# Reading a Binding Site Around One Arginine

Near the end of this target's chain sits an arginine that the starting antibody meets with acids from both of its chains. A positive side chain held this way is an anchor, and much of what follows happens on the strands and loops around it.

The target is the DUF4183 domain-containing protein from Bacillales, and the sequence shown may be only one domain of it. The binder is an antibody Fv, a heavy-chain and a light-chain variable domain. Every structure and every binding outcome here is computed; none is measured.

Target sequence: MLSSPLLLAPTPPTSEIRIVPPRAVTIQEYYTESDGRKKIFTEKDGVAGYGEQKIVDPSEVSYTNLFINGVLQLRTHYEIQQGKLILNTVDAPLRGAPIILQMIKF

Starting design, heavy chain and light chain: VH: EVQLLESGGGLVQPGGSLRLSCAASGLDKSPQEMTWVRQAPGKGLEWVSGIGALGVNTYYADSVKGRFTISRDNSKNTLYLQMNSLRAEDTAVYYCAKTTSESSGYAYWGQGTLVTVSS VL: DIQMTQSPSSLSASVGDRVTITCRSSQGVSNDLAWYQQKPEKAPQSLIYAGSNRQSGVPSRFSGSGSGTDFTLTISNLQPEDFATYYCQQSGYDADTFGGGTKVEIK

Residues are numbered sequentially along each chain shown. The arginine is target Arg95, which forms salt bridges with heavy-chain Glu33 and light-chain Asp96. Nearby, light-chain Asp94 pairs with target Arg37. The heavy-chain CDR-H2 loop lies along target Glu33, with Val47 and Pro98 close by. Each substitution below is tried on the working design, meaning the best one so far, which at first is the starting design.

## The Glu33 strand and heavy-chain CDR-H2

Take heavy-chain Val56→Leu and Asn57→His together. Does binding to the target go down after this pair of substitutions?

Result: No, it goes up instead, and the predicted gain is large. The pair is carried forward into the working design. In CDR-H2, Val56 packs against target Glu33 and Val47 and makes a backbone hydrogen bond to Glu33; Leu56 keeps all of this. Asn57 hydrogen-bonds to Glu33 through both backbone and side chain, and His57 does the same while also packing against target Asp35. Heavy-chain Leu54 loses its packing on Thr32. Leucine's larger greasy side chain may fill the space by Val47 better, but the two changes arrive together, so neither can claim the gain.

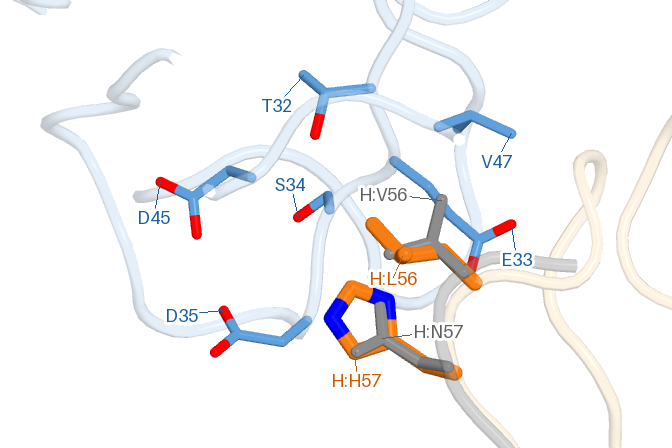
Heavy-chain Val56→Leu and Asn57→His near target Glu33, Asp35 and Val47, with the old side chains gray, the new ones orange and the target's residues blue. Here and below, any dashes link polar atoms that lie close in one sampled model; a bond that most other predictions lack is treated as absent in the text.

Next come heavy-chain Gly52→Met, also in CDR-H2, and Ser101→Leu in CDR-H3. Does this design bind the target better or worse than the working design?

Result: Worse, by a wide predicted margin, so the working design stays as it was. Gly52 makes only slight contact with target Glu33 and Gly96, while Ser101 gives a backbone hydrogen bond to target Asn69. With both positions changed, the model finds no placement it can trust, so there are no new contacts to interpret. Methionine is far bulkier than glycine and may not fit, though this pair cannot show which substitution does the harm.

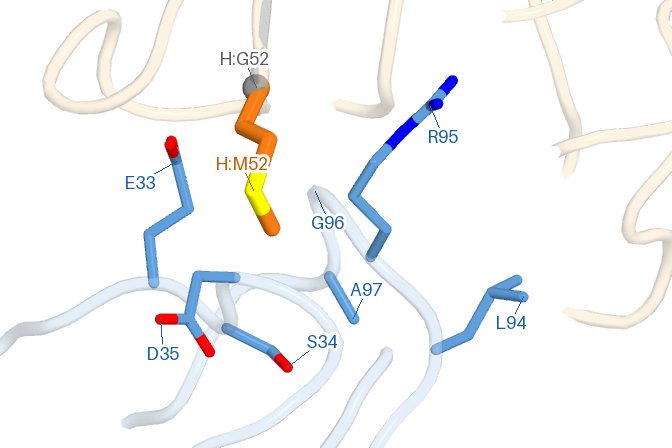
Heavy-chain Gly52→Met laid onto the earlier design's pose, near target Glu33, Arg95 and Gly96.

Is there any binding benefit from heavy-chain Leu56→Arg?

Result: None; it is predicted to be a severe liability, and Leu56 is kept. Leu56 packs on target Glu33 and Val47 and hydrogen-bonds to Glu33 through its backbone. The arginine version has no reliable modelled placement. An opposite charge so near Glu33 might look attractive, but a long, charged side chain is probably a poor replacement for a greasy one beside Val47.

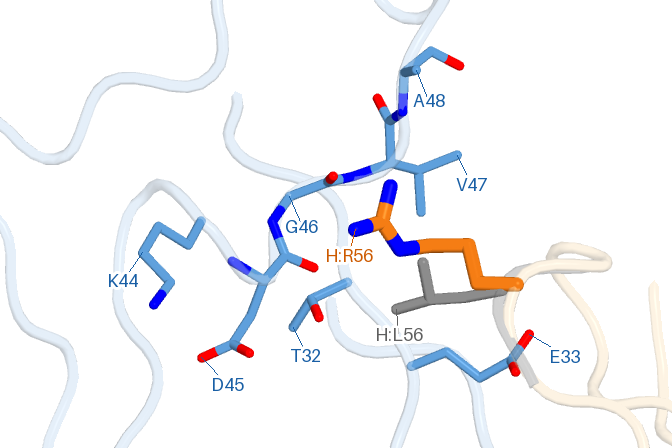
Heavy-chain Leu56→Arg laid onto the earlier design's pose, near target Glu33, Asp45 and Val47.

## Light-chain CDR-L2 and the Asn69 contact

True or false: light-chain Gly51→Ala would impair recognition of the target?

Result: Not true; recognition is predicted to stay about steady. The substitution is not carried forward. Gly51 lies in CDR-L2 and has no lasting contact with the target, and neither does Ala51. A small change at a position that does not touch the target would be expected to matter little.

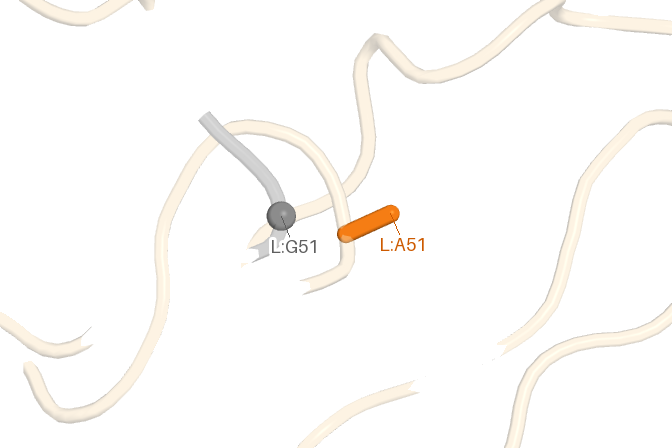
Light-chain Gly51→Ala, with no target residue close enough to be drawn.

What happens to affinity for the target when heavy-chain Ser101→Asp is introduced?

Result: Affinity is predicted to fall, and Ser101 stays. Ser101, in CDR-H3, makes a backbone hydrogen bond to target Asn69. Asp101 loses that bond and keeps only a glancing contact with the same residue. The added negative charge may be unwelcome here, since Asn69 is neutral and offers it no opposite charge.

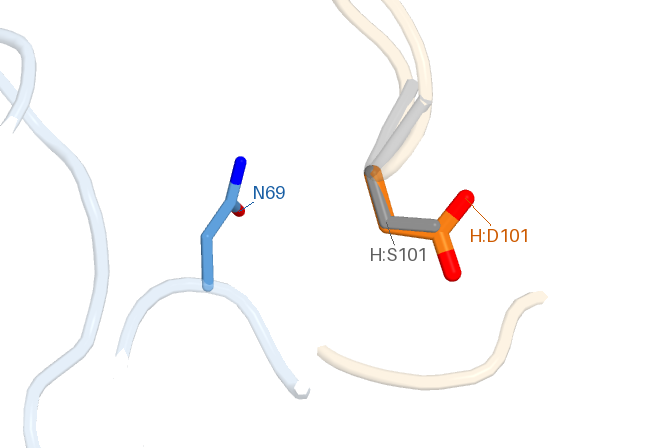
Heavy-chain Ser101→Asp beside target Asn69.

## From Gly52 to the tip of CDR-H2, by way of CDR-L3

Would a design with heavy-chain Gly52→Arg bind better or worse than the working design?

Result: Worse than the working design, and the predicted loss is large. Gly52 remains. Glycine only grazes target Glu33 and Gly96, and with arginine there the model again gives no dependable placement. The likely obstacle is size, because glycine leaves room that a long side chain would have to occupy.

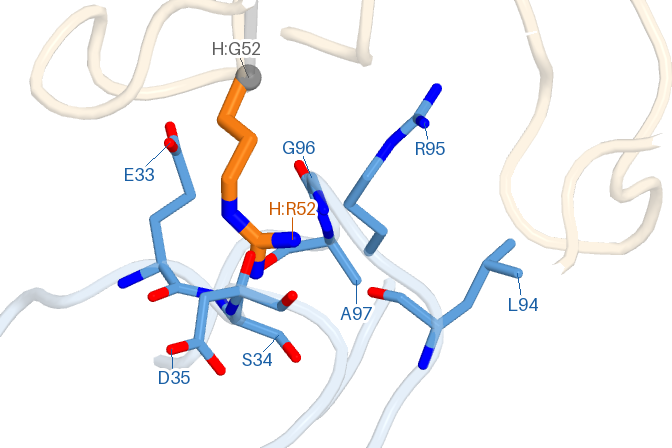
Heavy-chain Gly52→Arg laid onto the earlier design's pose, near target Glu33, Asp35 and Gly96.

After light-chain Tyr93→Phe, does binding to the target go down?

Result: Yes, it is predicted to go down, and Tyr93 is kept. In CDR-L3, Tyr93 packs against target Gly36 and Arg37. Phe93 gives up that packing and instead makes a backbone hydrogen bond to target Arg95. Light-chain Asp94 gains a backbone hydrogen bond to Arg95 as Gly92 loses one, and heavy-chain Leu54 no longer packs on target Tyr31. The lost packing on Gly36 and Arg37 may account for the decline.

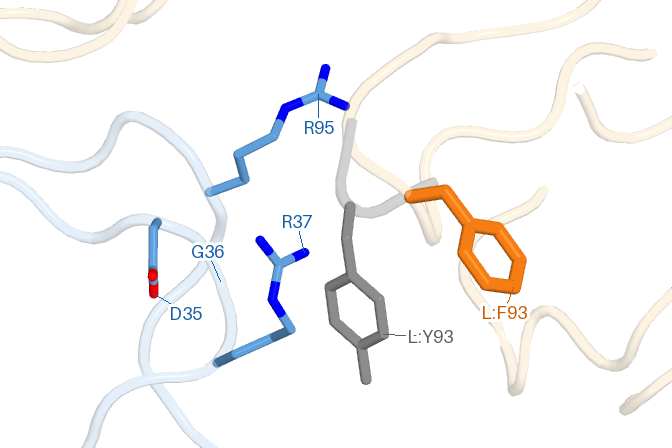
Light-chain Tyr93→Phe near target Gly36, Arg37 and Arg95.

Does heavy-chain Gly55→Asn leave the antibody binding the target better or worse than the working design?

Result: Worse, according to the prediction, so Gly55 stays. Both Gly55 and Asn55 make a backbone hydrogen bond to target Glu33. The listed contacts therefore do not explain the loss; the extra bulk of asparagine is one possibility.

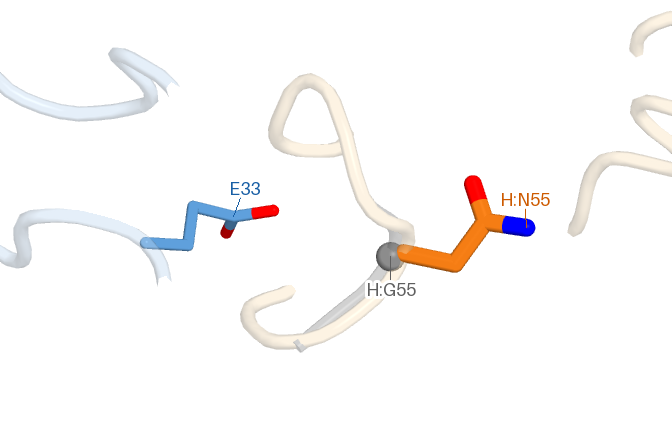
Heavy-chain Gly55→Asn beside target Glu33.

Is there any binding benefit from heavy-chain Leu54→Phe?

Result: Yes, a predicted benefit, and Phe54 joins the working design. Leu54, at the tip of CDR-H2, packs on target Tyr31, Val47 and Pro98 and makes a backbone hydrogen bond to Glu33. Phe54 keeps all of these and adds packing on Thr32 and Tyr50, while heavy-chain Leu56 also comes to pack on Thr32. The larger aromatic side chain probably helps by covering more of this mostly greasy patch.

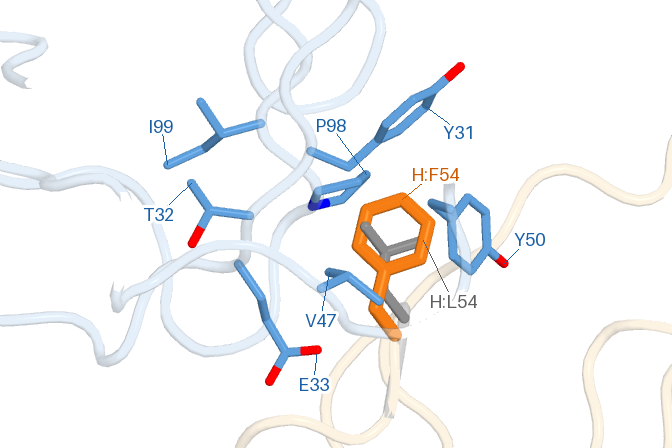
Heavy-chain Leu54→Phe near target Tyr31, Val47, Tyr50 and Pro98.

## Between Asn69 and Arg95

True or false: heavy-chain Ser101→Thr would impair recognition of the target?

Result: Not true; recognition is predicted to hold about steady, and Ser101 is retained. In the current working design, Ser101 both packs on target Asn69 and hydrogen-bonds to it through its backbone. Thr101 keeps the packing but not the hydrogen bond. That bond may therefore matter less than it first appears, at least while the side chain is small and neutral.

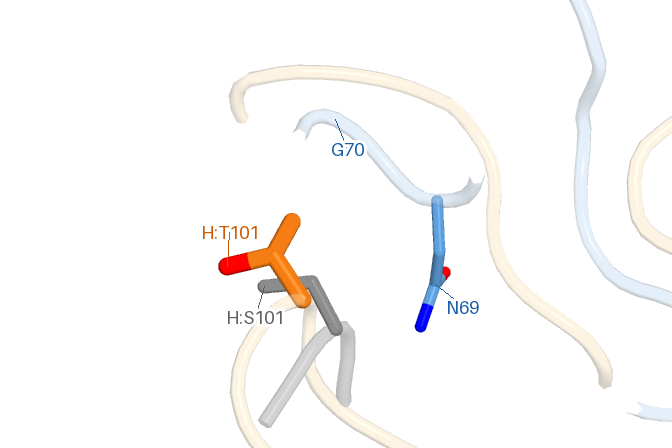
Heavy-chain Ser101→Thr near target Asn69 and Gly70.

What happens to affinity for the target when heavy-chain Tyr59→Ser is introduced?

Result: Affinity is predicted to fall sharply, so Tyr59 stays. Tyr59, in CDR-H2, packs on target Arg95, whereas Ser59 has no steady contact with the target. Other contacts go too: heavy-chain Gln32 loses its hydrogen bond to Asn69, and Ser101 its packing there. Light-chain Tyr93 and Asp94 gain backbone hydrogen bonds to Arg95, while Gly92 loses its own. Serine is probably too small to replace the tyrosine's cover over Arg95.

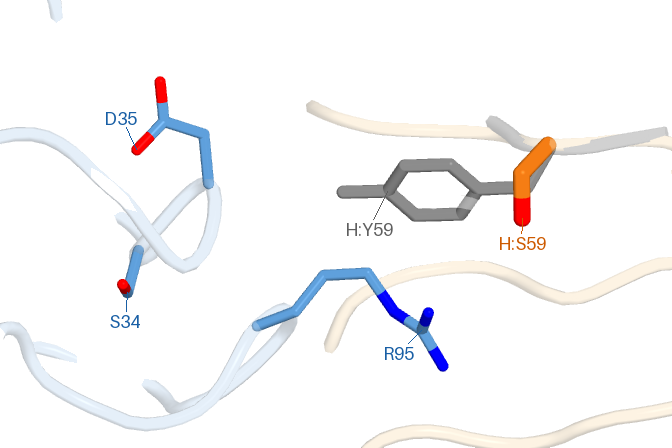
Heavy-chain Tyr59→Ser near target Ser34, Asp35 and Arg95.

Would heavy-chain Ser101→His make a design that binds better or worse than the working design?

Result: Neither; the two are predicted to be about the same, and Ser101 is kept. His101 preserves both the backbone hydrogen bond to target Asn69 and the packing against it. Its larger ring appears to be tolerated without adding anything clear.

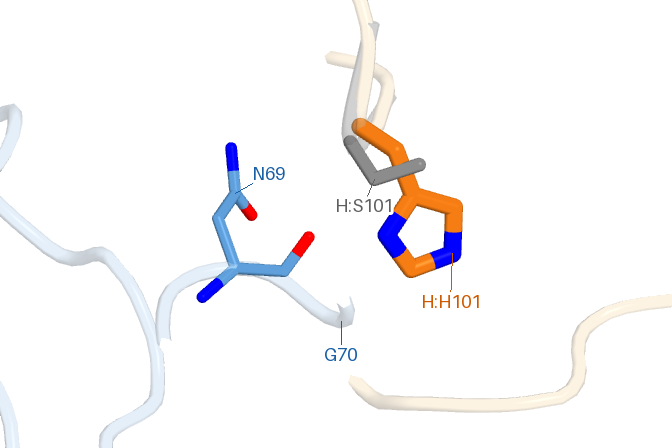
Heavy-chain Ser101→His near target Asn69 and Gly70.

Does binding to the target go down after light-chain Tyr93→Ile?

Result: No, it stays about level in the prediction, and Tyr93 remains. Ile93 still packs on target Gly36 and Arg37, although heavy-chain Ser104 loses its packing on target Leu94. Isoleucine has neither a ring nor a hydroxyl, so keeping the packing may matter more here than either feature.

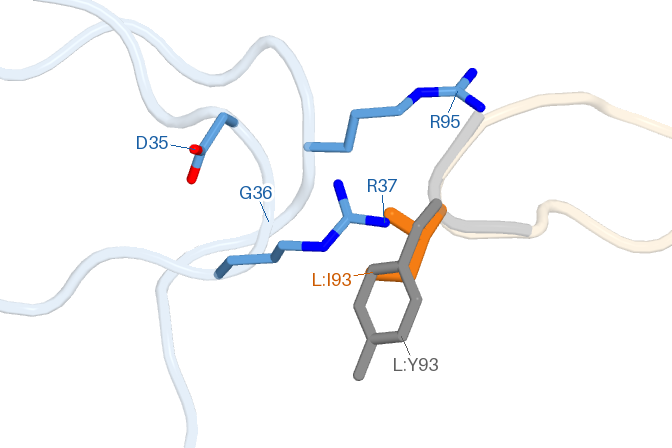
Light-chain Tyr93→Ile near target Gly36, Arg37 and Arg95.

Does heavy-chain Tyr59→Gly leave the antibody binding better or worse than the working design?

Result: Worse, by prediction, and Tyr59 is retained. Gly59 has no steady contact with the target, so the packing on Arg95 disappears. Heavy-chain His57 now hydrogen-bonds to the backbone of target Glu33 in place of its earlier hydrogen bond, and Ser104 loses its packing on Leu94. As with serine, the missing bulk over Arg95 is a likely cause.

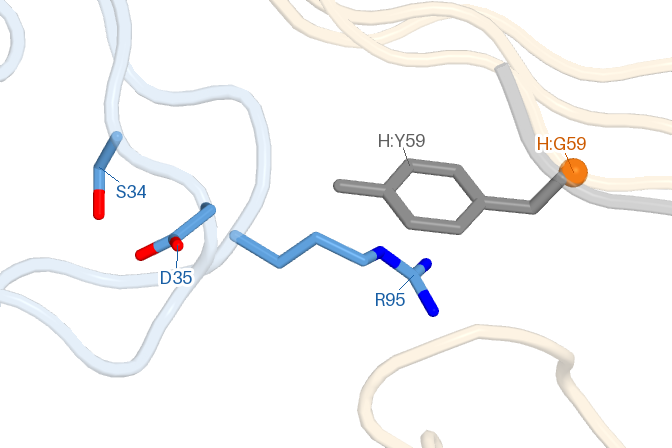
Heavy-chain Tyr59→Gly near target Ser34, Asp35 and Arg95.

## The Gly96 to Pro98 strand and its neighbours

Is there any binding benefit from heavy-chain Ala53→Val combined with Ser104→Leu?

Result: None; the pair is a predicted liability and is not adopted. Ala53, in CDR-H2, makes backbone hydrogen bonds to target Glu33 and Gly96 and packs on Pro98, and Val53 keeps all of these. In CDR-H3, Leu104 retains the packing on target Leu94 and adds Arg95. The contacts do not explain the loss, and the pair does not say which substitution is responsible.

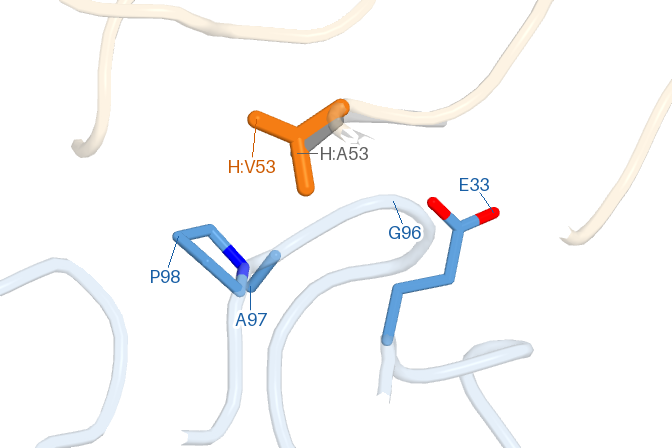
Heavy-chain Ala53→Val near target Glu33, Gly96 and Pro98.

True or false: heavy-chain Gly52→Met, now on its own, would impair recognition of the target?

Result: True; recognition is predicted to be badly impaired, and Gly52 stays. Once more the slight contact with target Glu33 and Gly96 gives way to a placement the model cannot settle. Methionine alone is thus enough for a large predicted loss, which fits the idea that there is little room here.

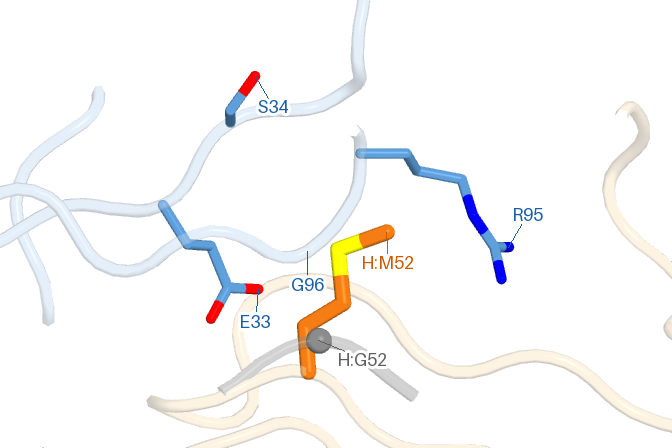
Heavy-chain Gly52→Met near target Glu33, Arg95 and Gly96.

What happens to affinity for the target when heavy-chain Ala53→Val and Ser104→His are introduced together?

Result: Affinity is predicted to fall, and neither substitution is carried forward. Val53 again keeps the contacts of Ala53. His104 packs on target Leu94 and Arg95 and hydrogen-bonds to the backbone of Arg95, but heavy-chain Leu56 loses its packing on Thr32 and Val47. That lost greasy contact may contribute. Ala53→Val is common to both losing pairs, yet it is never tested alone.

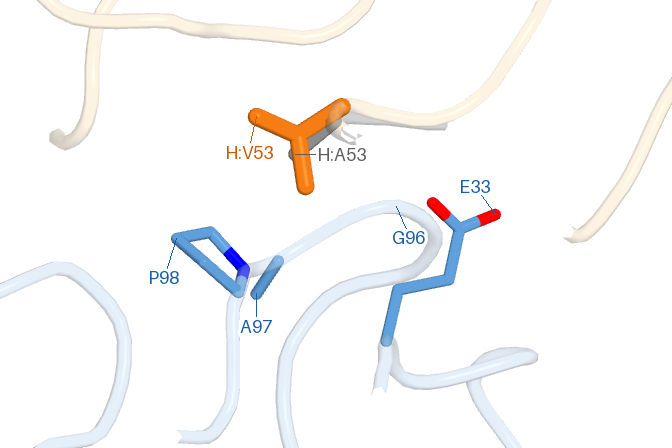
Heavy-chain Ala53→Val, from the design that also carries Ser104→His, near target Glu33, Gly96 and Pro98.

## CDR-H1 and the acid facing Arg95

Would heavy-chain Gln32→Tyr with light-chain Asp96→Glu bind better or worse than the working design?

Result: Neither; binding is predicted to be about the same, so the working design stands. In CDR-H1, Gln32 hydrogen-bonds to target Asn69, while Tyr32 packs on Asn69 and Pro98 instead. In CDR-L3, Glu96 keeps the salt bridge to target Arg95 and adds packing on it. Several smaller contacts shift elsewhere, some gained and some lost. Glutamate carries the same charge as aspartate, which may be why the anchor survives.

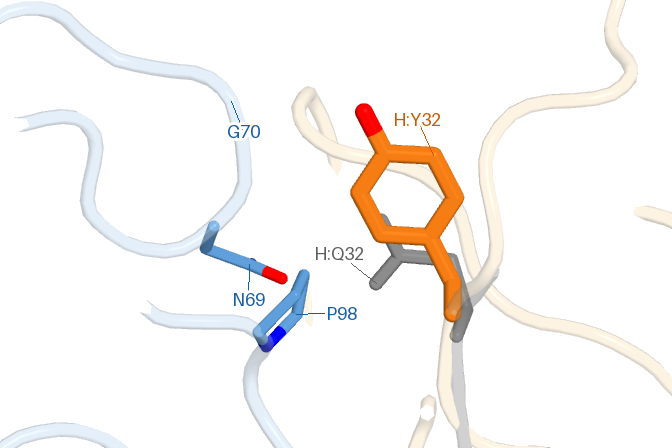
Heavy-chain Gln32→Tyr near target Asn69, Gly70 and Pro98.

## The design that remains

The best design overall is the one carrying heavy-chain Leu54→Phe, Val56→Leu and Asn57→His. It is predicted to bind far better than the starting design, and its modelled interface is confident. Whether it binds in reality is unknown.

Final design, heavy chain and light chain: VH: EVQLLESGGGLVQPGGSLRLSCAASGLDKSPQEMTWVRQAPGKGLEWVSGIGAFGLHTYYADSVKGRFTISRDNSKNTLYLQMNSLRAEDTAVYYCAKTTSESSGYAYWGQGTLVTVSS VL: DIQMTQSPSSLSASVGDRVTITCRSSQGVSNDLAWYQQKPEKAPQSLIYAGSNRQSGVPSRFSGSGSGTDFTLTISNLQPEDFATYYCQQSGYDADTFGGGTKVEIK

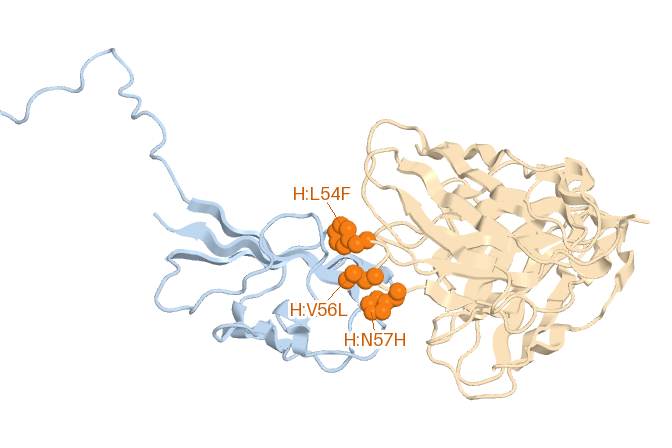
The whole final complex, with the target pale blue, the binder pale orange and the side chains that differ from the start shown as orange spheres.

## What this target wants from a binder

The predictions favor a heavy-chain CDR-H2 that lies along target Glu33 and presents greasy side chains. Position 54 does best with a large aromatic, which packs around Tyr31, Val47, Tyr50 and Pro98. Position 56 favors leucine over arginine. Histidine at 57 belongs to the strongly improved pair, but its own share is unknown.

Position 59 needs bulk over target Arg95: tyrosine serves, while serine and glycine both lose. Position 52 should stay glycine, since methionine and arginine are each predicted to be very costly. Glycine also looks preferable to asparagine at 55. Alanine at 53 is the cautious choice, as valine appears only in pairs that lose.

At heavy-chain 101, beside target Asn69, serine, threonine and histidine perform alike, while aspartate is worse. At light-chain 93, tyrosine and isoleucine keep their packing on Gly36 and Arg37 and score evenly; phenylalanine loses that packing and does worse.

Finally, acids suit the target's arginines. Heavy-chain Glu33 and light-chain Asp96 face Arg95, and light-chain Asp94 faces Arg37. Glutamate at light-chain 96 seems tolerated, though it was tried only alongside another substitution. The other two acids were never varied, so keeping them rests on their modelled salt bridges rather than on a direct comparison.